Tuning an antibody against ferredoxin

The starting design is an antibody Fv, a paired heavy-chain and light-chain variable domain, set against ferredoxin, a small iron-sulfur electron carrier. Every structure here is predicted, and every change in binding is a computer model's judgement of those structures, not a measurement.

Target sequence: MEQNFNVTIRLNGKTQTFSCSSDQTIISGAESAGIELPSSCCAGLCTTCAARLSEGKIDQPDAMGIKPELQDEGYVLLCVAYPRSDLSIEAGQEDALYEAQFGQYQK

Starting design: VH: QVQLQQSGPEVVKPGASVKMSCKASGYTFTSFVMHWVRQKPGQGLDWIGYIRPRRGTADYDEKFKGKATLTSDTSTSTAYMELSSLRSEDTAVYYCARAGSFKSDDFGFVYWGQGTLVTVSS VL: DIVMTQSPDSLAVSLGERVTMNCKSSQSVATFSGKYFKLAWYQQKPGQSPKLLIYWNSIRASGVPDRFSGSGSGTDFTLTISSVQAEDVAVYYCQQFHSGITFGGGTKLEIK

Predicted complex (target, then binder):
């Protein structure tokens, strides 16, 4: 059953709010509202759309680029995530995700 | 152990279509997208696109839109690529590939099929 | 599209020599901060499928020998083999995954 949720997104110090259907990805909802977020269409290899969820619940069964424990810490790939409540999200978190996942491999 | 087993070589005439397969085993097929990559004889690699088996949706590099059609069958854990309106320059080896997961700890095209040679000749 | 240009097209070296090969992207492949680069390296031996060597510019894939390393920043990237072995005869491809997926044209490594 489709529901609409309010999504509040913070990017580069700017806060925007839009309505997003439970049946569409957060990126698709942002696009419908004229809000541009970092994204790429590379399933499985790209984390350009990485974000951190501060409030709410999402479903992202296709988010293969994020370790399960980091998904539990609120990391989200907005291009494959669906809202399941009103959300508060910090977008533009690709670097933070990289550091959380791969920081120990840097030379 | 992840394996991607591709269908055998094809020899076809210009104008024909060919449909090749990539049978996956050793993992949950619907949990990963399947990528496809072309390699013309003596040349490098061209990304074609991917199929998302969970949703049955595909996306393509622009130069393969209208040429390639990606599908999958979740009941047999098999991805398919159909190439249409074949020309001699479509002669190539075609690979399926899957990205790594955090169970494998690698992030890139970790698993590759053995390739399917398609030869287009009159 | 991001074009990946590799150089040289081919090179021949003696066993044990240090080898470098270059990859240049037509646009940035960096994360927003500019700190990390969405670049991978693959090895393809004759008659075989490609094999992942390096991802995220500098992270060595599992099972890849220490003699392989990746480095670079901006749009200029380098794969280095510190001491070439006979089994390293292959073509090496760089690949970006920042915007779509594109591969370089390859660098063929031969032993003199």
């Amino acid at each position: 059953m489709e529901q609409n949720f309010n999504v509040t997104i913070r990017l580069n110090g700017k806060t925007q709010t839009f309505s997003c259907s439970s049946d569409q990805t957060i990126i698709s909802g942002a696009e419908s509202a004229g809000i541009e977020l970092p994204s790429s269409c590379c399933a499985g290899l790209c984390t350009t759309c990485a974000a951190r969820l501060s409030e709410g619940k999402i479903d992202q069964p296709d988010a293969m680029g994020i370790k399960p424990e980091l998904q539990d810490e609120g990391y989200v790939l907005l291009c494959v995530a669906y809202p399941r409540s009103d959300l508060s999200i910090e977008a533009g978190q690709e670097d933070a995700l990289y550091e959380a996942q791969f920081g120990q491999y840097q030379k | 152990q992840v394996q991607l087993q591709q269908s055998g070589p094809e020899v076809v005439k210009p104008g024909a279509s060919v449909k090749m397969s990539c049978k996956a085993s050793g993992y949950t097929f619907t949990s990963f997208v399947m990528h496809w990559v072309r390699q013309k004889p003596g040349q490098g690699l061209d990304w074609i696109g991917y199929i998302r088996p969970r949703r049955g949706t595909a996306d393509y590099d622009e130069k393969f839109k209208g040429k390639a059609t990606l599908t999958s069958d979740t009941s047999t854990s098999t991805a398919y690529m159909e190439l249409s309106s074949l020309r001699s320059e479509d002669t190539a080896v075609y690979y399926c590939a899957r990205a790594g997961s955090f169970k494998s700890d690698d992030f890139g095209f970790v698993y590759w099929g053995q390739g399917t040679l398609v030869t287009v000749s009159s | 599209d991001i074009v990946m240009t590799q150089s040289p097209d081919s090179l021949a070296v003696s066993l044990g020599e240090r080898v470098t090969m270059n990859c240049k992207s037509s646009q940035s492949v960096a994360t927003f901060s500019g700190k990390y680069f969405k670049l991978a390296w693959y090895q393809q031996k004759p008659g075989q499928s490609p094999k992942l060597l390096i991802y995220w510019n500098s992270i060595r894939a599992s099972g890849v020998p220490d003699r392989f390393s990746g480095s670079g920043s901006g749009t200029d990237f380098t794969l280095t083999i510190s001491s070439v072995q006979a089994e390293d005869v292959a073509v090496y491809y760089c690949q970006q995954f920042h915007s779509g997926i594109t591969f370089g044209g390859g660098t063929k490594l031969e032993i003199k």

Residues are numbered sequentially along each chain, not by an antibody scheme. Both chains close around a target loop bearing Ala43 and Leu45. The heavy-chain CDR-H2 loop reaches the target's Asp62 and Tyr82, while the light chain lies along a helical stretch carrying acidic Glu94, Asp95 and Glu99 and aromatic Tyr98 and Phe102.

What does heavy-chain Y50G + light-chain K38E do? Prediction: the modelled interaction gets much weaker, and the variant has no reliable docked position. Heavy-chain Tyr50 had rested against the target's Ala43, and light-chain Lys38 had a salt bridge to Glu94 and a hydrogen bond to Thr48. Glycine removes the ring and glutamate puts an acid beside an acid, so either could be responsible.

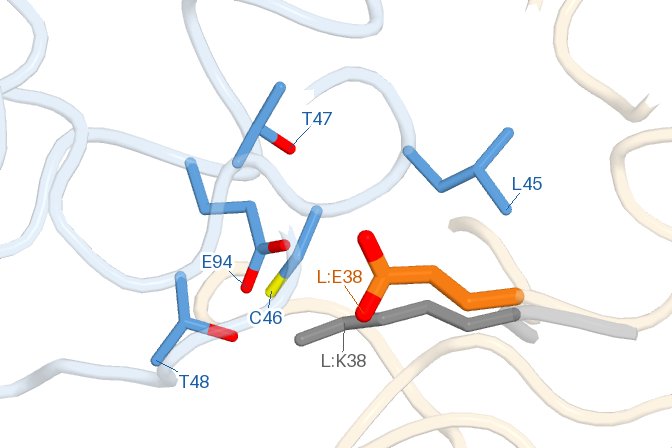
Light-chain K38E, laid onto the earlier pose near target Thr48 and Glu94, with the old side chain gray, the new one orange and target residues blue. Dashes in these pictures mark polar contacts in a single prediction; the text counts only contacts that most of the models share.

How does heavy-chain R52N + light-chain S33R fare? Prediction: the modelled interaction gets stronger. In CDR-H2, Asn52 trades arginine's salt bridge with the target's Asp62 for a hydrogen bond. In CDR-L1, Arg33 gives up serine's side-chain hydrogen bond to Asp95 but keeps the backbone one. Neighboring light-chain Phe32 gains contact with the target's Leu11, Pro38 and Gly92, so a better-seated loop may explain the gain. Both substitutions carry forward.

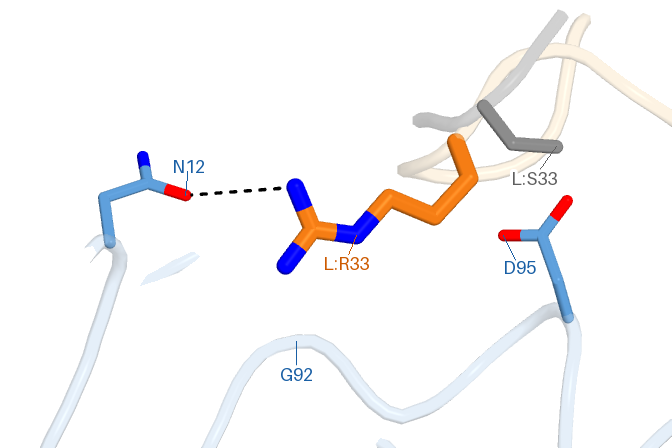
Light-chain S33R with target Asn12, Gly92 and Asp95.

What about heavy-chain N52E + light-chain F32W? Prediction: the modelled interaction is far weaker than in the best design so far. Light-chain Trp32 keeps the contacts phenylalanine made. Heavy-chain Glu52, however, loses the hydrogen bond to the target's Asp62, and heavy-chain Arg55 loses a salt bridge to the same residue. Charge repulsion is the likelier cause, since arginine and asparagine can both donate hydrogen bonds to Asp62, whereas glutamate faces it with a like charge.

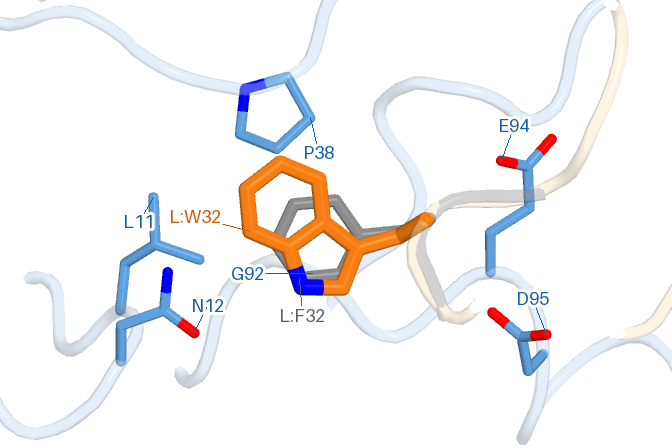
Light-chain F32W with target Leu11, Pro38, Gly92, Glu94 and Asp95.

What happens with light-chain Y36N + Y55F + I59K? Prediction: a much weaker modelled interaction, with no dependable placement on the target. Tyr36 had lain across the target's Asp95, Tyr98 and Glu99, hydrogen bonding to the last, and asparagine is probably too short to do the same. Lys59 puts a charge where isoleucine met the target's Phe102 and Tyr105. Framework Tyr55 had only grazed Phe102, making it the least obvious suspect.

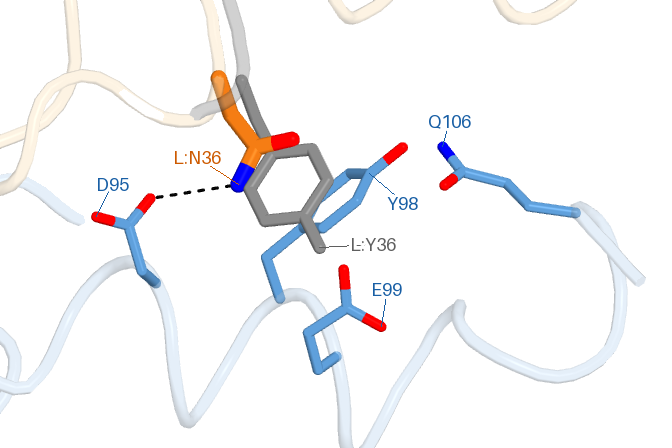
Light-chain Y36N with target Asp95, Tyr98, Glu99 and Gln106.

Where does heavy-chain R55K + light-chain F32I + K38S lead? Prediction: the modelled interaction weakens sharply, and the docking becomes uncertain. Heavy-chain Arg55 had engaged the target's Asp62 and Tyr82; lysine keeps its charge but not its flat, hydrogen-bonding tip. The light chain loses both the ring beside the target's Leu11 and Pro38 and the positive charge facing Glu94. These effects cannot be separated.

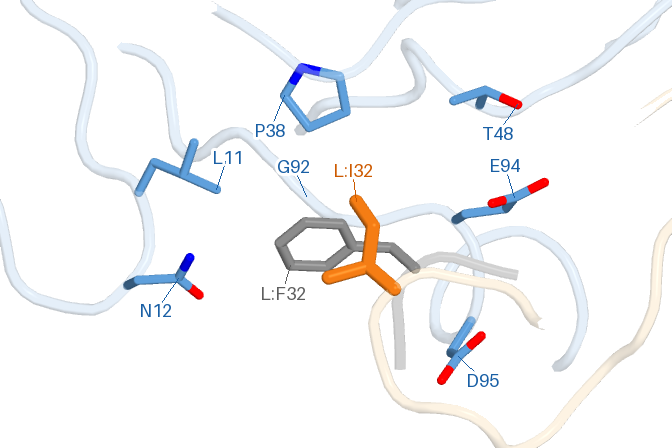
Light-chain F32I with target Leu11, Pro38, Gly92, Glu94 and Asp95.

How does heavy-chain R55G + F102R + light-chain K38G compare? Prediction: the modelled interaction is again much weaker, and no clear arrangement emerges. The glycines remove the side chains that paired with the target's Asp62 and Glu94. In CDR-H3, Phe102 had leaned against the target's Ile66 and Lys67, where an arginine might be repelled by the lysine.

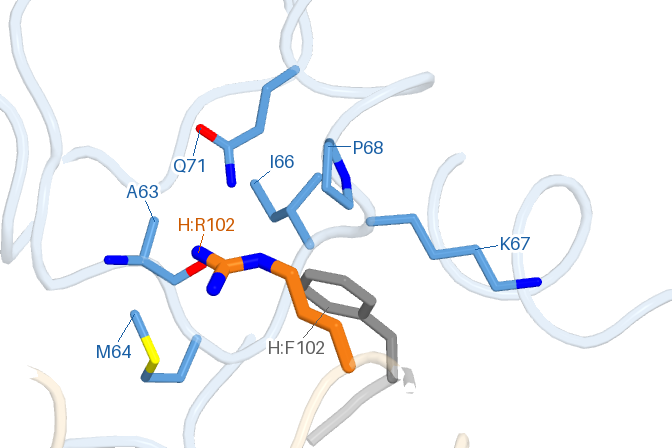
Heavy-chain F102R, laid onto the earlier pose, with target Met64, Ile66, Lys67 and Pro68.

What comes of light-chain R33S + I59L? Prediction: the modelled interaction gets far weaker. Ser33 recovers its hydrogen bond to the target's Asp95, but light-chain Phe32 leaves Leu11, Pro38 and Gly92, touching Asn12 instead. Leu59 still meets the target's Phe102 but misses Tyr105. New hydrogen bonds elsewhere do not compensate. The Phe32 contacts arrived with Arg33 and vanish with it, suggesting that arginine helps position the loop, though the leucine may share the blame.

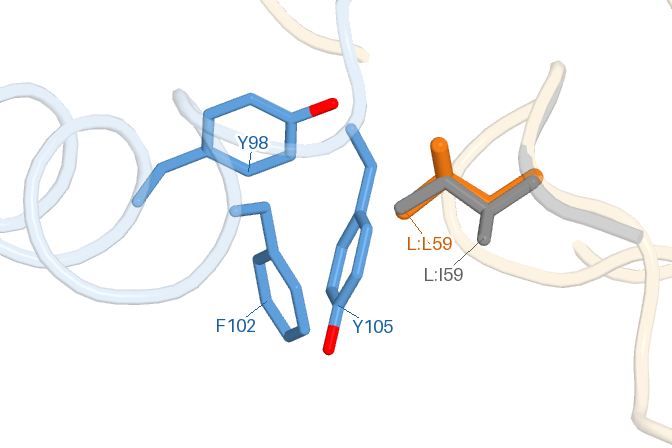
Light-chain I59L with target Tyr98, Phe102 and Tyr105.

What is the effect of heavy-chain F109N + light-chain Y36G + K38G? Prediction: a large weakening of the modelled interaction, with no trustworthy fit. Heavy-chain Phe109 had covered the target's Leu45, a nonpolar partner ill suited to asparagine. The glycines strip CDR-L1 of its side-chain bonds to the target's Thr48, Glu94 and Glu99, and probably loosen the loop as well.

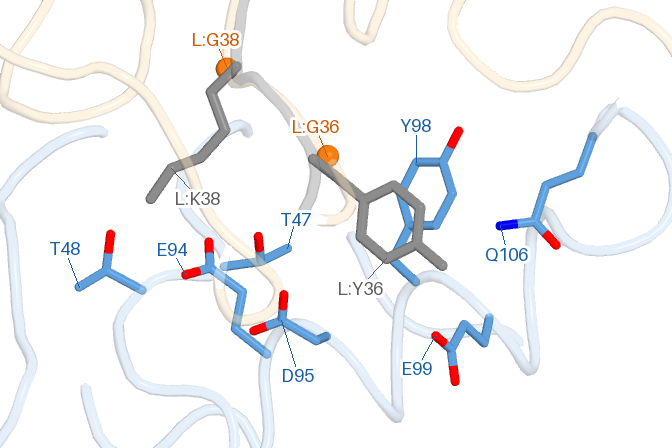
Light-chain Y36G + K38G, laid onto the earlier pose, with target Thr48, Glu94, Asp95, Tyr98 and Glu99.

And heavy-chain F107V + F109Q + light-chain F97W? Prediction: the modelled interaction stays about the same. Both CDR-H3 phenylalanines had touched the target's Leu45. Val107 meets the target's Phe102 instead, and Gln109 finds no lasting partner. Light-chain Trp97 makes fuller contact with the target's Cys46, perhaps offsetting the losses. Phe109 is dispensable in this combination, which points toward the glycines in the previous variant. None of these substitutions is kept.

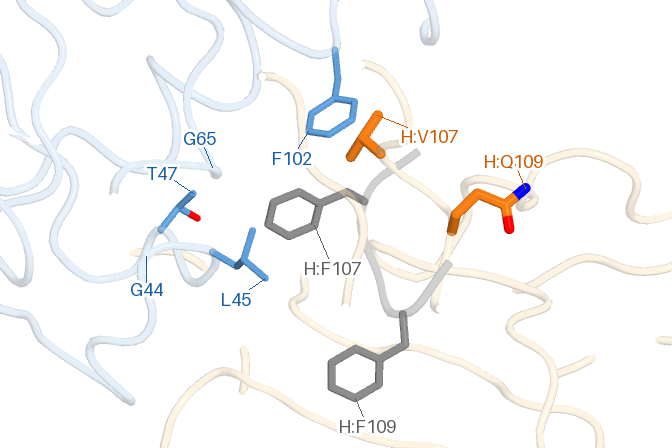
Heavy-chain F107V + F109Q with target Gly44, Leu45, Gly65 and Phe102.

What does heavy-chain V33W + K103D + light-chain F32Y bring? Prediction: the modelled interaction strengthens. In CDR-H1, Val33 had only brushed the target's Ala43, whereas tryptophan spreads across Ala43, Gly44 and Met64. Light-chain Tyr32 keeps phenylalanine's contacts and adds a hydrogen bond to the target's Asn12. Heavy-chain position 103 has no consistent partner before or after. The added surface and hydrogen bond plausibly outweigh the loss of the salt bridge between heavy-chain Arg55 and the target's Asp62. All three substitutions carry forward.

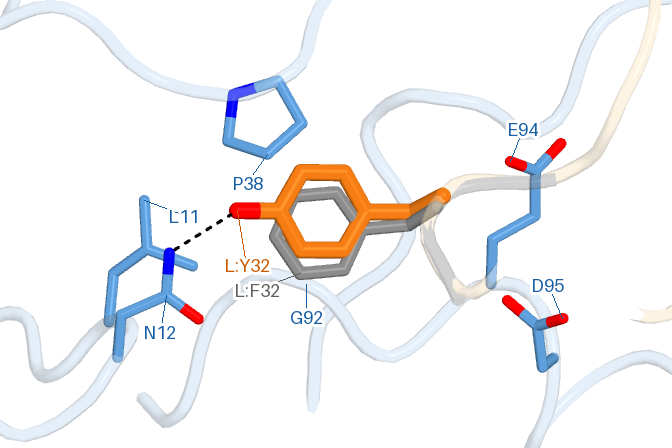
Light-chain F32Y with target Leu11, Asn12, Pro38 and Gly92.

How about heavy-chain R55Y + light-chain Y32G? Prediction: the modelled interaction gets weaker. Heavy-chain Tyr55 only skims the target's Pro61, Asp62 and Tyr82, without arginine's hydrogen bond to Tyr82. Light-chain Gly32 keeps a backbone bond to the target's Asp95 but loses Leu11, Asn12, Pro38, Gly92 and Glu94. Light-chain Arg33 and Lys35 also lose hydrogen bonds, suggesting that the ring steadies the surrounding loop.

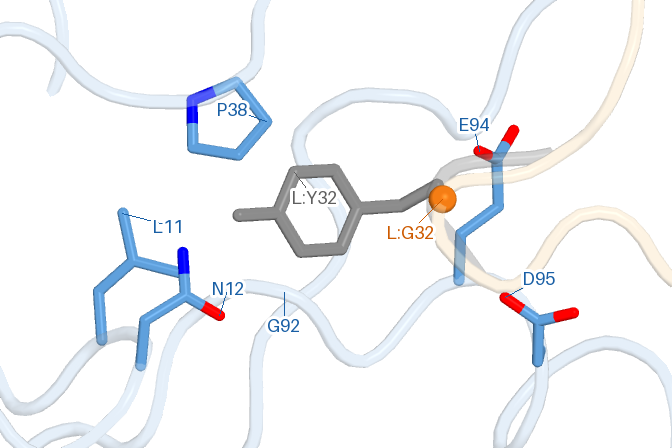
Light-chain Y32G with target Leu11, Asn12, Pro38, Gly92 and Asp95.

What follows from light-chain Y36I + F97T + S99P? Prediction: the modelled interaction falls off steeply, leaving the binder's position unresolved. Isoleucine cannot supply Tyr36's hydrogen bond to the target's Glu99. In CDR-L3, threonine offers the target's Leu45 less nonpolar surface than Phe97 did. Ser99 made only slight contact with the target's Ser40, but proline could reshape the loop.

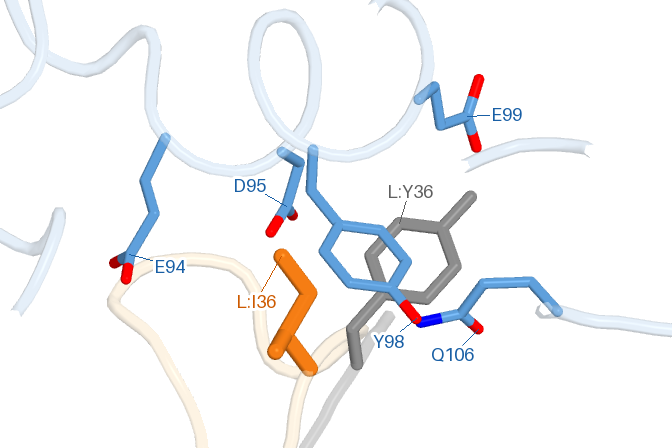
Light-chain Y36I with target Asp95, Tyr98 and Glu99.

How does heavy-chain A99T + F102I + light-chain Y55M turn out? Prediction: a stronger modelled interaction. Heavy-chain Thr99 reaches the target's Leu45 more fully than alanine did. Heavy-chain Phe102 had by now shifted to the target's Pro68, whereas isoleucine nestles among Gly65, Ile66, Lys67, Gln101 and Phe102. Light-chain Met55 loses tyrosine's marginal contact. Heavy-chain Asp105 gains a salt bridge to the target's Lys67, although heavy-chain Asp103 comes close to like-charged Glu69. A snugger CDR-H3 is the likely explanation, and all three substitutions are kept.

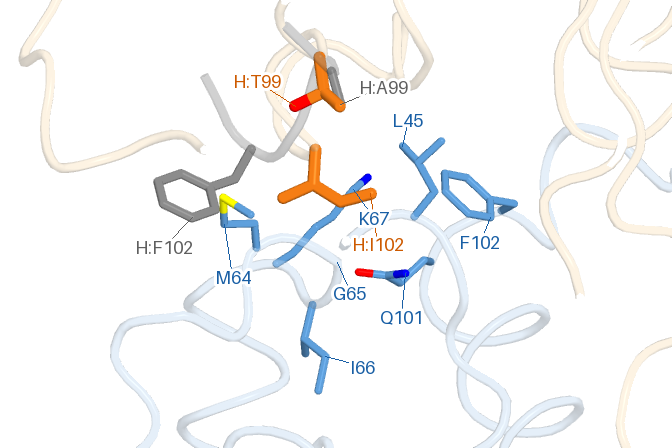
Heavy-chain F102I + A99T with target Leu45, Gly65, Ile66, Lys67, Gln101 and Phe102.

What does heavy-chain R55A + light-chain Y36R + F97L do? Prediction: the modelled interaction gets much weaker, and the complex has no settled geometry. Heavy-chain Ala55 is too short to replace arginine against the target's Tyr82, and light-chain Leu97 offers Leu45 a smaller surface. Light-chain Arg36 might seem to suit the target's acidic helix, but it lacks the aromatic ring that lay against Asp95, Tyr98, Glu99 and Gln106.

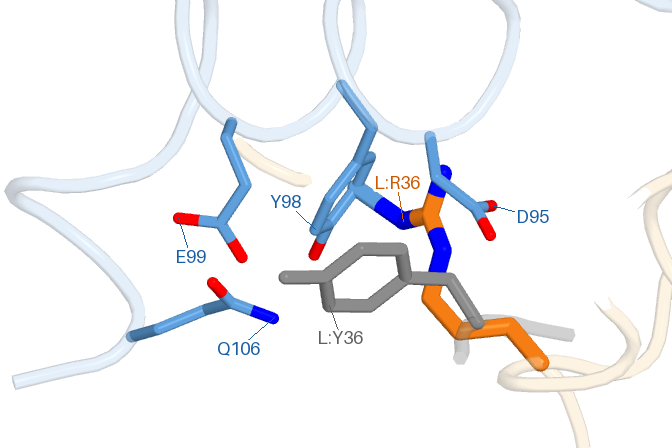
Light-chain Y36R with target Asp95, Tyr98, Glu99 and Gln106.

The best design overall combines heavy-chain V33W + R52N + A99T + F102I + K103D with light-chain F32Y + S33R + Y55M. Its modelled interaction is far stronger than the starting design's, and its interface is predicted with confidence.

Final design: VH: QVQLQQSGPEVVKPGASVKMSCKASGYTFTSFWMHWVRQKPGQGLDWIGYINPRRGTADYDEKFKGKATLTSDTSTSTAYMELSSLRSEDTAVYYCARTGSIDSDDFGFVYWGQGTLVTVSS VL: DIVMTQSPDSLAVSLGERVTMNCKSSQSVATYRGKYFKLAWYQQKPGQSPKLLIMWNSIRASGVPDRFSGSGSGTDFTLTISSVQAEDVAVYYCQQFHSGITFGGGTKLEIK

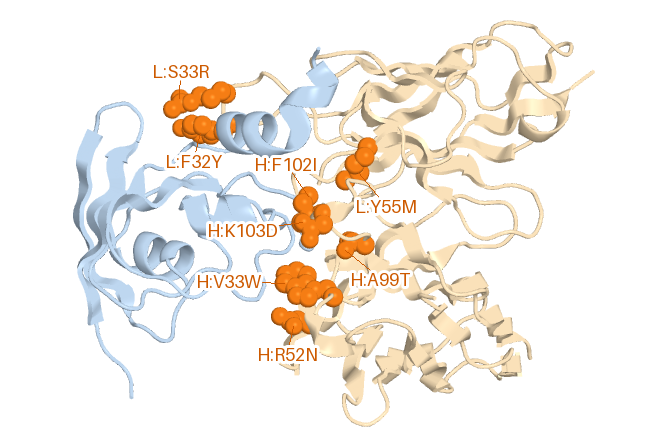
The final complex, with the target pale blue, the binder pale orange and side chains that differ from the start as orange spheres.

Substitutions always came in groups, so the lessons about single positions are inferences. Along the target's acidic stretch, the predictions favor light-chain Lys38 facing Glu94 and Tyr36 bonding to Glu99; every variant replacing either had a much weaker modelled interaction. They also favor light-chain Tyr32 beside the target's Leu11 and Asn12, Arg33 next to it, and Ile59 against Phe102 and Tyr105.

On the heavy chain, the predictions favor a broad Trp33 over the target's Ala43 and Met64, a hydrogen-bond donor such as Asn52 at Asp62, and Arg55 at Tyr82. Branched Thr99 suits the target's Leu45, and Ile102 fits between Ile66 and the target's Phe102. Heavy-chain positions 107 and 109 look more forgiving, at least alongside light-chain Trp97. The changes to avoid are acids facing the target's Asp62 or Glu94, glycines in place of contacting side chains, and loss of the aromatic rings at light-chain positions 32, 36 and 97.